# Side-chain changes in a nanobody against a RelE/StbE family toxin

The target is an addiction module toxin of the RelE/StbE family from Caldicellulosiruptor, or possibly one domain of it. The site combines its N-terminal tail, a strand and the adjoining helical surface, where hydrophobic side chains lie among charged ones.

Target sequence: MGTSDKFNIILSKSAYKYLQRLPQNIRKRIATIIEEELSQDPFSSSKIKPLHGKLEGFYRYKESDLRIIYKVEKEQLTVYIYEIGPRGDIYKK

Starting nanobody: QLQLVESGGGLVQAGGSMRLSCAASRNIAGYTMGWHRQAPGKQRELVAKIFLDAPNYADSVKGRFTISRDNTKNTVYLQMNSLKVEDTAVYYCAAYDYNDGRLYWGQGTQVTVSS

Modelled complex:
């Protein structure tokens, strides 16, 4: 289980719908983050912080005005993208 | 039951070009679409994929192959240029449902590159 293994990506339906409303260049940037950063290493970037409280066990990746909220299922090598959205609104689920 | 049907394979001379198509039985939004290949005696390997409009390529094909998709036709393409004998393989279209992790495969199309 080395760090070279890629994580599978699952997107929630709400995260997918939000992405489809964004301009294409922003959607591509988020896709690159998920594919090349989170899929490779969902833990180490300085843009990542663990969440607490109602979202205990989840992480937040910060990109400009947007946050990617996700959980890592290490045994299944899967990053579950729970929500994507602007600061303030994203923690309501 | 997403169904994928590849077409466009055949025989081509080294240095030539070929375009593969993959027709999907329904809307391909919601999937990571990709092409894999399997040469005789080798394991199936990823060639190219497109995730949320971002393409990604195996090192062995970068600069020579281009993946694209047309969501209005539910079709994914692989443009293969500067073909090498080493590109000879059965090429498979694949779709990864990023909502539930299911992976779908086409039946494959043979590409043979002659010197």
């Amino acid at each position: 289980m080395g760090t070279s293994d890629k994580f599978n990506i699952i997107l929630s339906k709400s995260a997918y719908k939000y992405l489809q409303r964004l301009p294409q260049n922003i959607r591509k940037r988020i896709a690159t983050i998920i594919e090349e950063e989170l899929s490779q290493d969902p833990f180490s970037s300085s843009k990542i912080k663990p969440l607490h409280g109602k979202l205990e066990g989840f992480y937040r990746y910060k990109e400009s005005d947007l946050r990617i909220i996700y959980k890592v299922e290490k045994e299944q090598l899967t990053v579950y993208i729970y929500e994507i959205g602007p600061r303030g609104d994203i923690y309501k689920k | 039951q997403l169904q994928l049907v590849e077409s466009g394979g055949g025989l081509v001379q080294a240095g030539g070009s070929m375009r593969l198509s993959c027709a999907a039985s329904r809307n391909i939004a919601g999937y990571t679409m990709g092409w894999h290949r399997q040469a005789p005696g080798k394991q199936r390997e990823l060639v190219a994929k497109i995730f949320l409009d971002a393409p990604n390529y195996a090192d062995s094909v970068k600069g020579r192959f281009t993946i694209s998709r047309d969501n209005t036709k539910n079709t994914v393409y692989l443009q293969m240029n500067s073909l090498k004998v080493e590109d000879t393989a059965v090429y498979y279209c694949a779709a990864y449902d990023y909502n539930d992790g299911r992976l779908y495969w086409g039946q494959g199309t043979q590409v043979t590159v002659s010197s």

All structures and outcomes described here are computed, not measured. Numbering runs sequentially along each chain and follows no antibody scheme.

The starting binder sets CDR2 mainly against the target's helices and CDR3 along its strand. It serves as the first lead, and each variant is built on and compared with the current lead.

## Asparagine 99 to proline

Binder Asn99, in CDR3, hydrogen-bonds to the backbone of target Leu11. Changing it to proline gives a predicted loss, so the starting design remains the lead. The variant has no reliable placement on the target. Proline cannot donate a hydrogen bond and restricts the backbone, either of which could unsettle this loop.

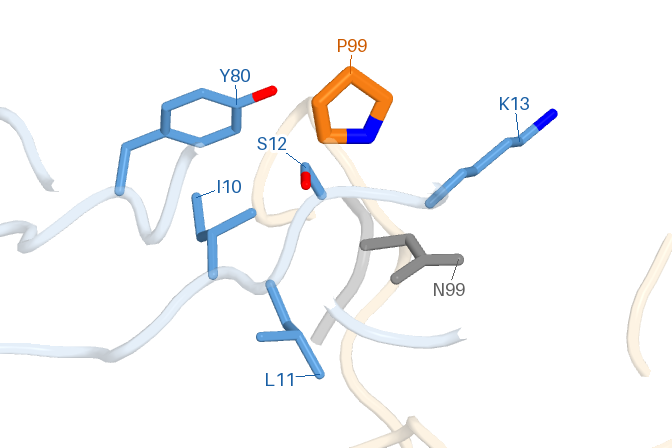
Asparagine 99 to proline near target Leu11, Ser12 and Lys13, with the old side chain gray, the new one orange and target residues blue. Each close-up shows one of several predicted models, with close polar atoms joined by dashes; the text follows the consensus of the predictions, so the two can differ.

## Aspartate 53 to glutamate

In CDR2, Asp53 forms a salt bridge with target Arg27 and rests against Lys28. Lengthening it to glutamate brings a predicted gain, and this variant becomes the current lead. Glu53 keeps the bridge and lies along target Gln24, Arg27 and Lys28. Elsewhere, binder Lys49 pairs with target Asp5, and binder Ala54 meets target Ala31. The extra methylene probably lets the loop settle while preserving the charge pair.

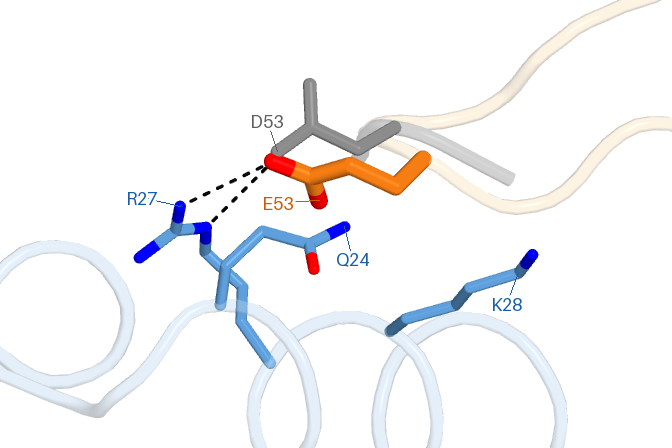
Aspartate 53 to glutamate beside target Gln24, Arg27 and Lys28.

## Glutamate 53 to aspartate and aspartate 100 to asparagine

This variant shortens the acid facing target Arg27 again and neutralizes CDR3 Asp100, which only grazes target Ile10. The pair produces a predicted loss and is dropped. Asp53 retains the salt bridge but loses the surrounding packing, and the new contacts of binder Lys49 and Ala54 disappear. Asn100 remains peripheral, so the shorter acid is the likelier cause.

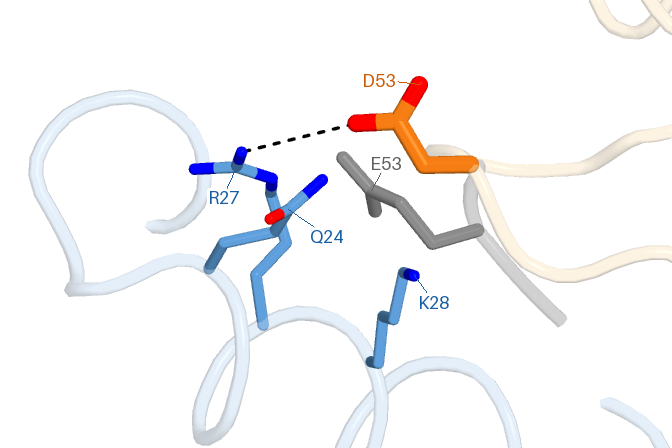
Glutamate 53 to aspartate, with target Gln24, Arg27 and Lys28.

## Phenylalanine 51 to lysine

Phe51 of CDR2 sits among target Leu11, Ala31, Ile34 and Glu35. With lysine there, the predicted loss is large, and phenylalanine stays. No dependable bound arrangement emerges. Placing a charge in this mostly hydrophobic patch presumably costs more than pairing with target Glu35 could repay.

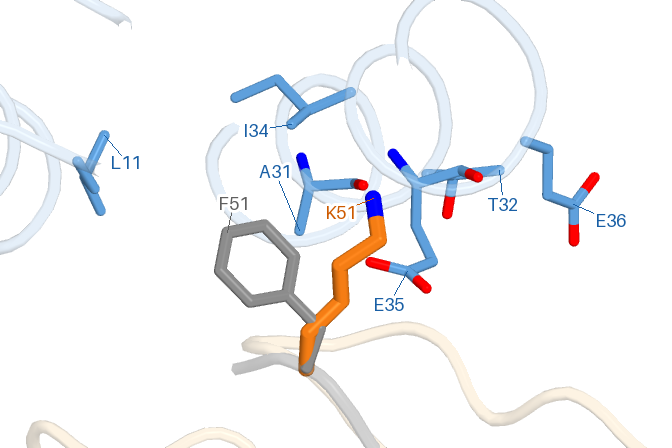
Phenylalanine 51 to lysine, overlaid on the earlier pose near target Leu11, Ala31, Ile34 and Glu35.

## Glutamate 53 to glutamine

Glutamine preserves the length of binder Glu53 but removes the charge that pairs with target Arg27. A large predicted loss follows, and the current lead keeps glutamate. The variant's position is too uncertain for reading contacts, but the result suggests that length alone is insufficient.

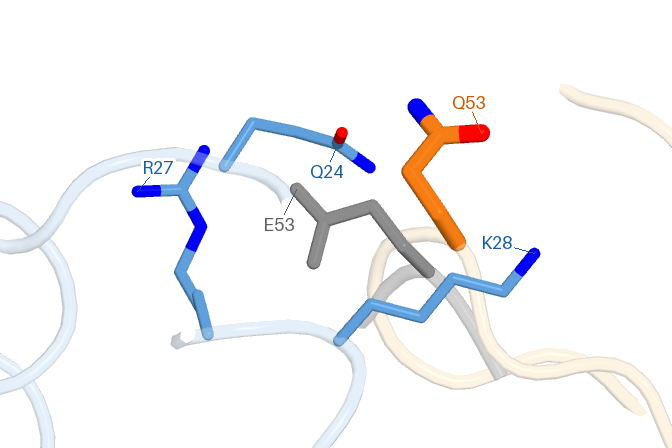
Glutamate 53 to glutamine, superimposed on the earlier pose beside target Gln24, Arg27 and Lys28.

## Glycine 34 to proline

Gly34, in CDR1, has only a glancing contact with target Met1. Proline here gives a predicted loss and is set aside. The binder shifts, leaving Pro34 just within reach of target Asn8. Some packing appears elsewhere, but binder Tyr96 and Tyr98 lose their hydrogen bonds to the target strand. Proline may distort the scaffold that positions CDR3.

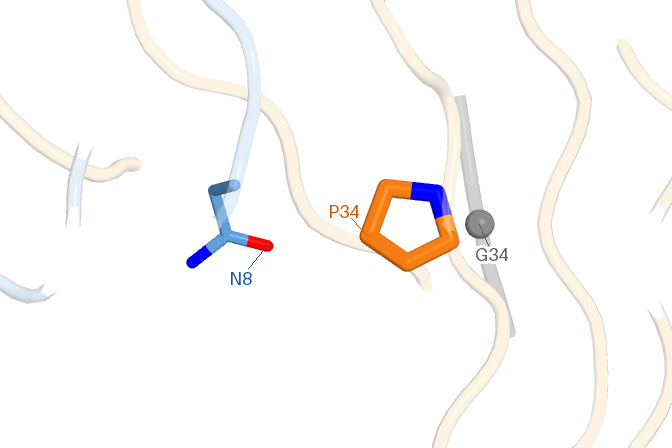
Glycine 34 to proline near target Asn8, with the old binder overlaid on the new pose.

## Tyrosine 96 to arginine

Tyr96 of CDR3 lies against target Met1 and Ile9 and hydrogen-bonds to the Ile9 backbone. Arginine yields a predicted gain and is carried forward. Arg96 itself merely brushes target Asn8, while the backbone of binder Ala29 gains a hydrogen bond to target Tyr16 and binder Phe51 reaches target Ile9. The benefit may be indirect, since arginine's own contacts do not explain it.

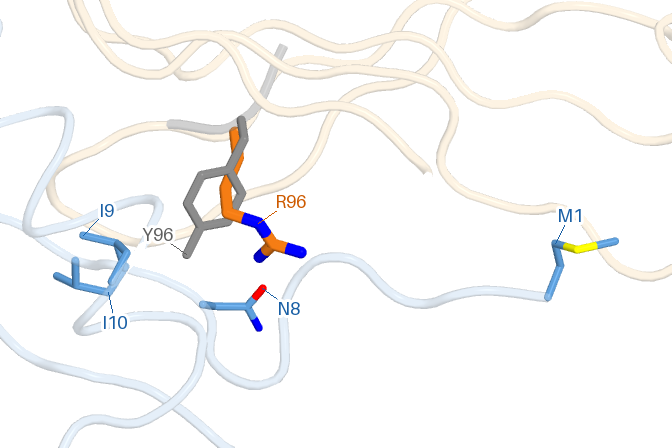
Tyrosine 96 to arginine among target Met1, Asn8, Ile9 and Ile10.

## Leucine 52 to phenylalanine and asparagine 56 to threonine

Both changes fall in CDR2, where Leu52 touches target Tyr16 and Ala31, and Asn56 skims target Ser4, Asp5 and Glu35. Together they deliver a large predicted gain and enter the current lead.

Phe52 spreads across target Tyr16, Leu19, Gln20 and Arg27, and Thr56 meets target Glu36. The backbone hydrogen bond to target Tyr16 passes from binder Ala29 to Gly30. Binder Thr32 bonds to target Glu35 and binder Leu46 meets target Ser4, although Phe51 gives up some packing. The broader ring plausibly covers the helical surface better, but the credit cannot be divided between the two changes.

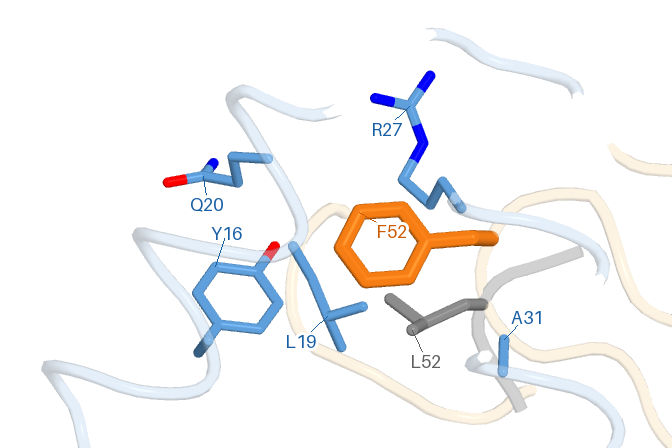
Leucine 52 to phenylalanine, with target Tyr16, Leu19, Gln20, Arg27 and Ala31.

## Glutamate 53 to glutamine alongside Phe52

In the current lead, Glu53 still bridges to target Arg27 and touches Gln24 and Lys28. Neutralizing it in this setting causes a large predicted loss, so glutamate is retained. Gln53 keeps only the contact with target Lys28, and the hydrogen bonds from binder Gly30 and Thr32 also go. The salt bridge seems to help seat more than its own loop.

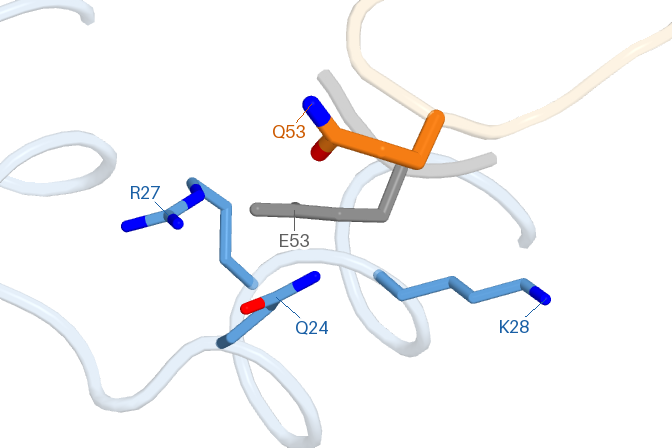
Glutamate 53 to glutamine next to target Gln24, Arg27 and Lys28.

## Alanine 54 to tryptophan

The methyl group of CDR2 Ala54 lies against target Ala31 and Thr32. Tryptophan incurs a large predicted loss and is not kept. The complex cannot be modelled with confidence, most likely because an indole has no room where the loop runs so close to the helix.

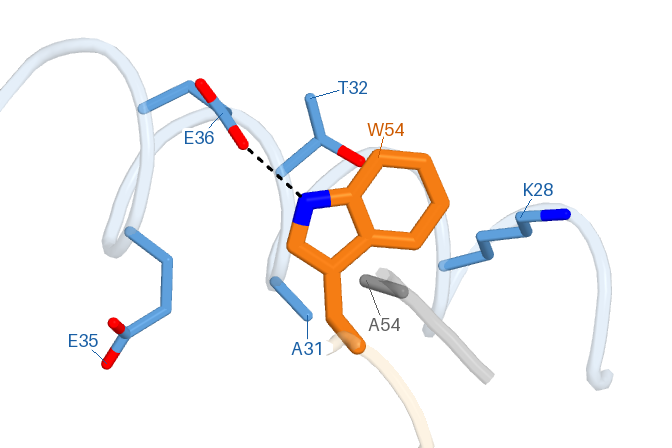
Alanine 54 to tryptophan near target Lys28, Ala31, Thr32 and Glu35.

## Leucine 103 to phenylalanine

Leu103, in CDR3, scarcely reaches target Met1. Phenylalanine leaves the prediction essentially unchanged, and the current lead stands. The ring only grazes target Asn8, consistent with a peripheral position where added bulk finds little to engage.

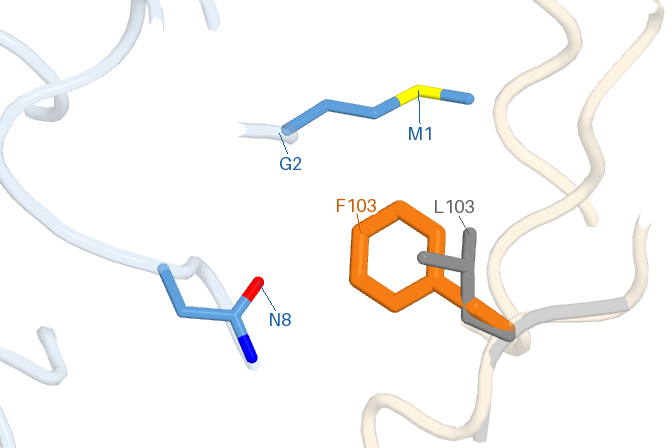
Leucine 103 to phenylalanine, with target Met1, Gly2 and Asn8.

## Arginine 96 to phenylalanine

Binder Arg96 now rests on target Met1. Replacing it with phenylalanine results in a large predicted loss, so arginine stays. The ring contacts target Ile10 instead, framework His36 loses its packing against target Met1, and both CDR1 hydrogen bonds vanish. Since tyrosine also trails arginine, this position may prefer a flexible or charged side chain to an aromatic one.

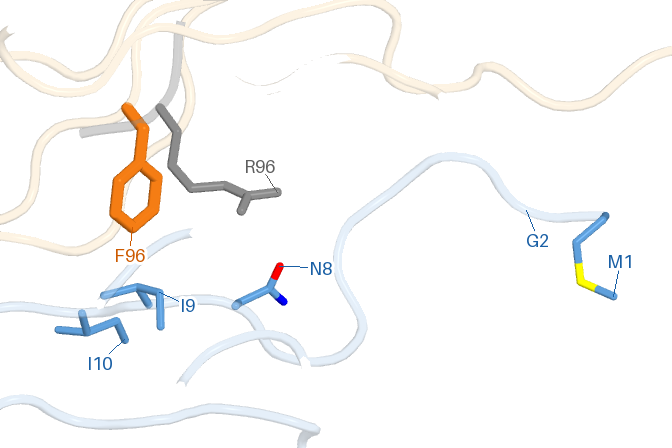
Arginine 96 to phenylalanine near target Met1, Asn8, Ile9 and Ile10.

## Tyrosine 98 to phenylalanine and glycine 101 to leucine

In CDR3, Tyr98 pairs backbone to backbone with target Leu11 and contacts Leu11, Lys13 and Tyr16, while Gly101 hardly touches target Ile10. The double change comes out as a predicted loss and is discarded. Phe98 keeps the backbone bond but leaves target Lys13, and Leu101 gains packing against target Asn8 and Ile10. Both CDR1 hydrogen bonds are lost. Either the missing hydroxyl or the loss of glycine's flexibility could be responsible.

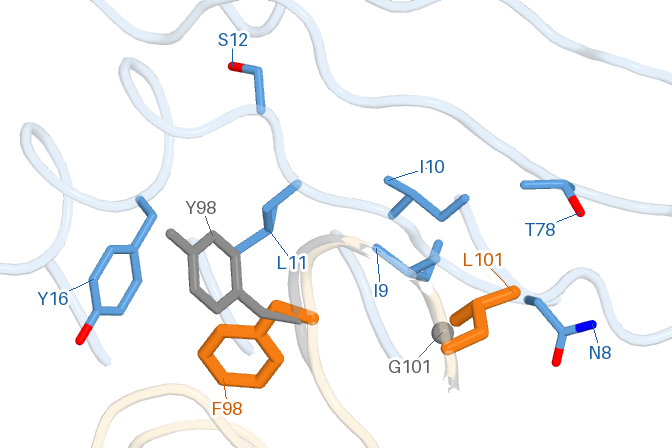
Tyrosine 98 to phenylalanine and glycine 101 to leucine, with target Asn8, Ile10, Leu11 and Tyr16.

## Glycine 101 to asparagine

Here binder Gly101, at the fringe of target Ile10, changes alone. The outcome is a predicted loss, and glycine remains. Asn101 packs against Ile10 and binder Arg96 bonds to the target Ile9 backbone, but binder Gly30 and Phe51 both lose contacts with target Tyr16. A side chain here may tilt the binder toward the strand at the helix's expense.

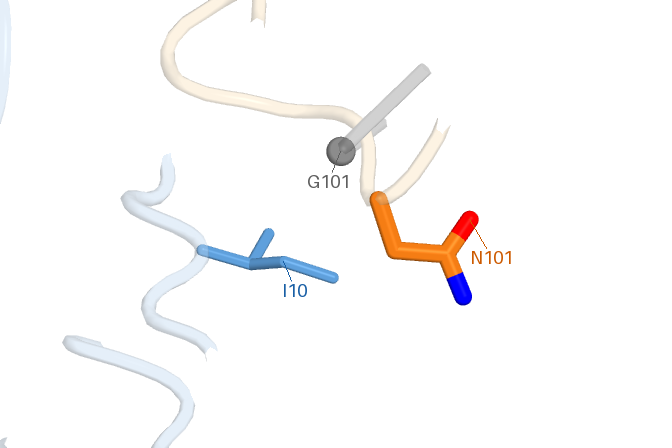
Glycine 101 to asparagine beside target Ile10.

## Phenylalanine 52 to arginine and glutamate 53 to arginine

These changes replace both the ring covering target Tyr16 and Leu19 and the acid paired with target Arg27. The predicted loss is large, and neither is adopted. No convincing pose is found. Two positive charges near target Arg27 and Lys28 would probably be repelled, though their separate effects are unknown.

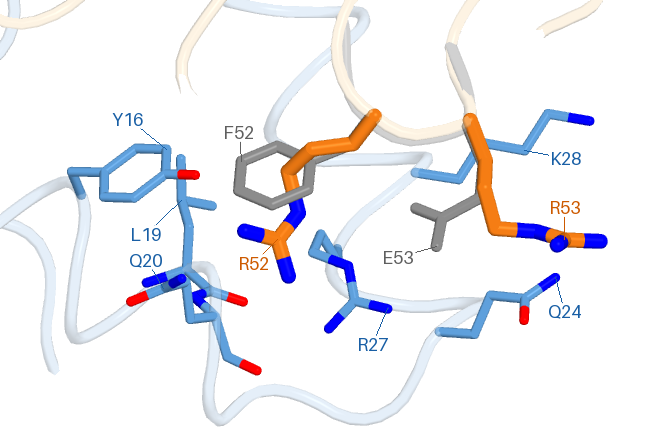
Phenylalanine 52 and glutamate 53 each changed to arginine, overlaid on the earlier pose near target Tyr16, Leu19, Arg27 and Lys28.

## Glycine 30 to leucine

Gly30 of CDR1 hydrogen-bonds through its backbone to target Tyr16. Leucine leads to a predicted loss, leaving the current lead in place. Leu30 leans on Tyr16, the hydrogen bond moves back to binder Ala29, and binder Tyr98 loses touch with target Lys13. Glycine may permit a loop shape worth more than the added packing.

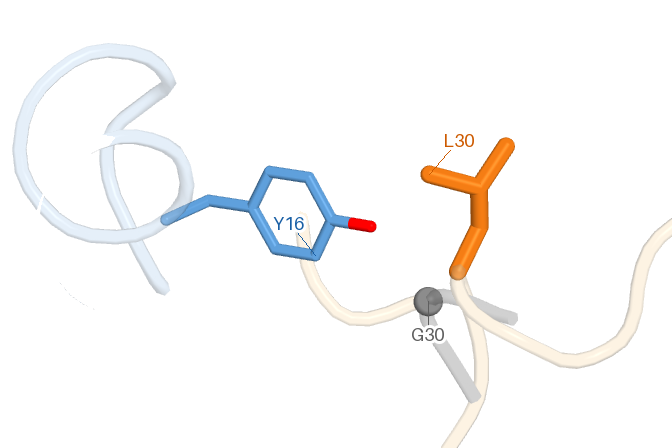
Glycine 30 to leucine beside target Tyr16.

## Asparagine 99 to arginine

Binder Asn99 bonds to the target Leu11 backbone and now also touches Lys13. Arginine brings a large predicted loss and is rejected. It makes only faint contact with target Ile10 and Leu11, while binder Thr32 and Lys49 lose hydrogen bonds to target Glu35. The short amide probably fits the strand edge better than a long cation close to target Lys13.

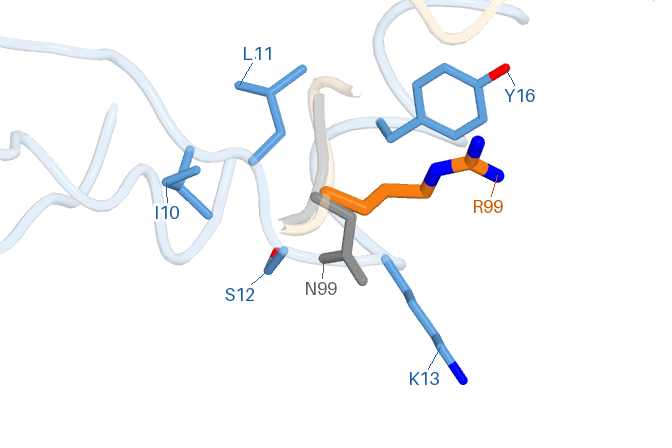
Asparagine 99 to arginine, with target Ile10, Leu11, Lys13 and Tyr16.

## Phenylalanine 52 to leucine and asparagine 99 to tyrosine

This variant removes the CDR2 ring spanning target Tyr16, Leu19, Gln20 and Arg27, and replaces the CDR3 amide bonded to target Leu11. It shows a predicted loss and goes no further. Leu52 reaches only target Tyr16 and Ala31. Tyr99 lies across target Leu11, Ser12, Lys13 and Tyr16 but lacks the backbone hydrogen bond. Either change could contribute, and the broader packing at 99 apparently does not compensate.

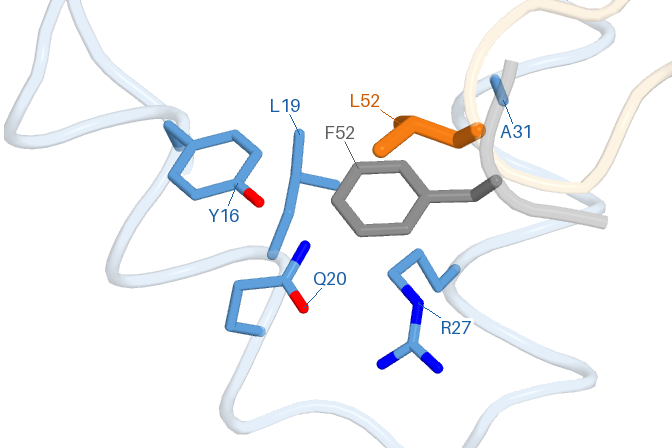
Phenylalanine 52 to leucine near target Tyr16, Leu19, Gln20, Arg27 and Ala31.

## Aspartate 100 to asparagine

Binder Asp100, in marginal contact with target Ile10, is now neutralized on its own. There is no appreciable predicted change, so aspartate stays. Asn100 is equally peripheral, which supports attributing the earlier paired loss to the shortening of Glu53.

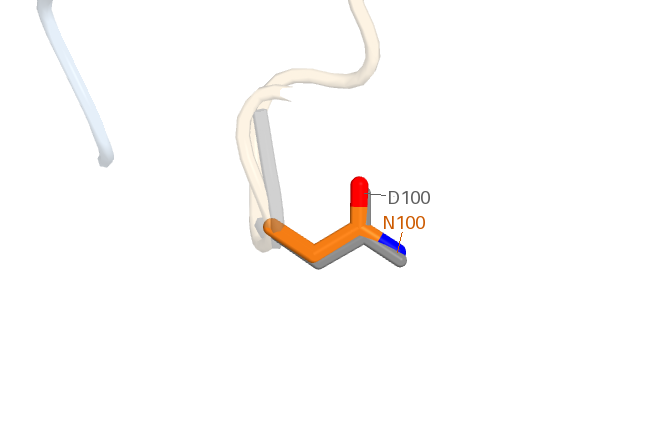
Aspartate 100 to asparagine, with no target residue near enough to be drawn.

## The final design and what the target favors

The best design carries four changes: aspartate 53 to glutamate, tyrosine 96 to arginine, leucine 52 to phenylalanine and asparagine 56 to threonine. It shows a large predicted gain over the start, with a confidently modelled interface.

Final sequence: QLQLVESGGGLVQAGGSMRLSCAASRNIAGYTMGWHRQAPGKQRELVAKIFFEAPTYADSVKGRFTISRDNTKNTVYLQMNSLKVEDTAVYYCAARDYNDGRLYWGQGTQVTVSS

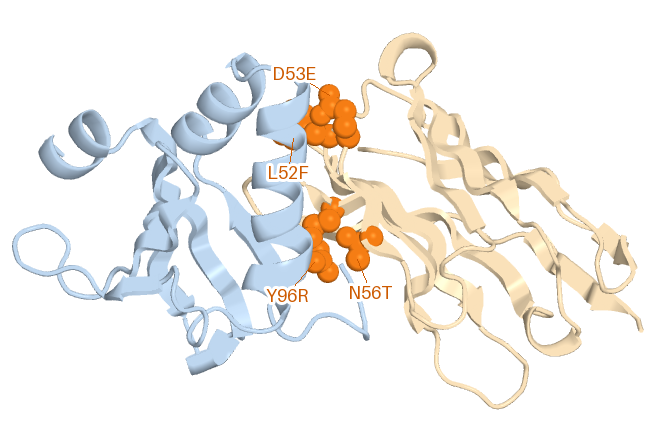
The whole final complex, with the target pale blue, the binder pale orange and side chains that differ from the start as orange spheres.

The predictions favor a CDR2 that matches the helical surface in shape and charge. That means hydrophobic Phe51 against target Leu11, Tyr16 and Leu19, an acid of glutamate's length at 53 for target Arg27, and a small residue at 54. Phe52 and Thr56 are favored as a pair. Binder Lys49 bridges to target Asp5 and Glu35, though no variant tests it.

In CDR3, they favor arginine over an aromatic ring at 96, with Tyr98 and the short amide of Asn99 holding the backbone of target Leu11. Binder positions 100 and 103 tolerate the conservative changes tried.

The predictions argue against positive charge at binder positions 51 and 99 or at 52 and 53 together, against proline at 34 or 99, and against replacing Gly30 or Gly101. Extra local packing tends not to pay when it comes with the loss of hydrogen bonds to target Leu11, Tyr16 or Glu35.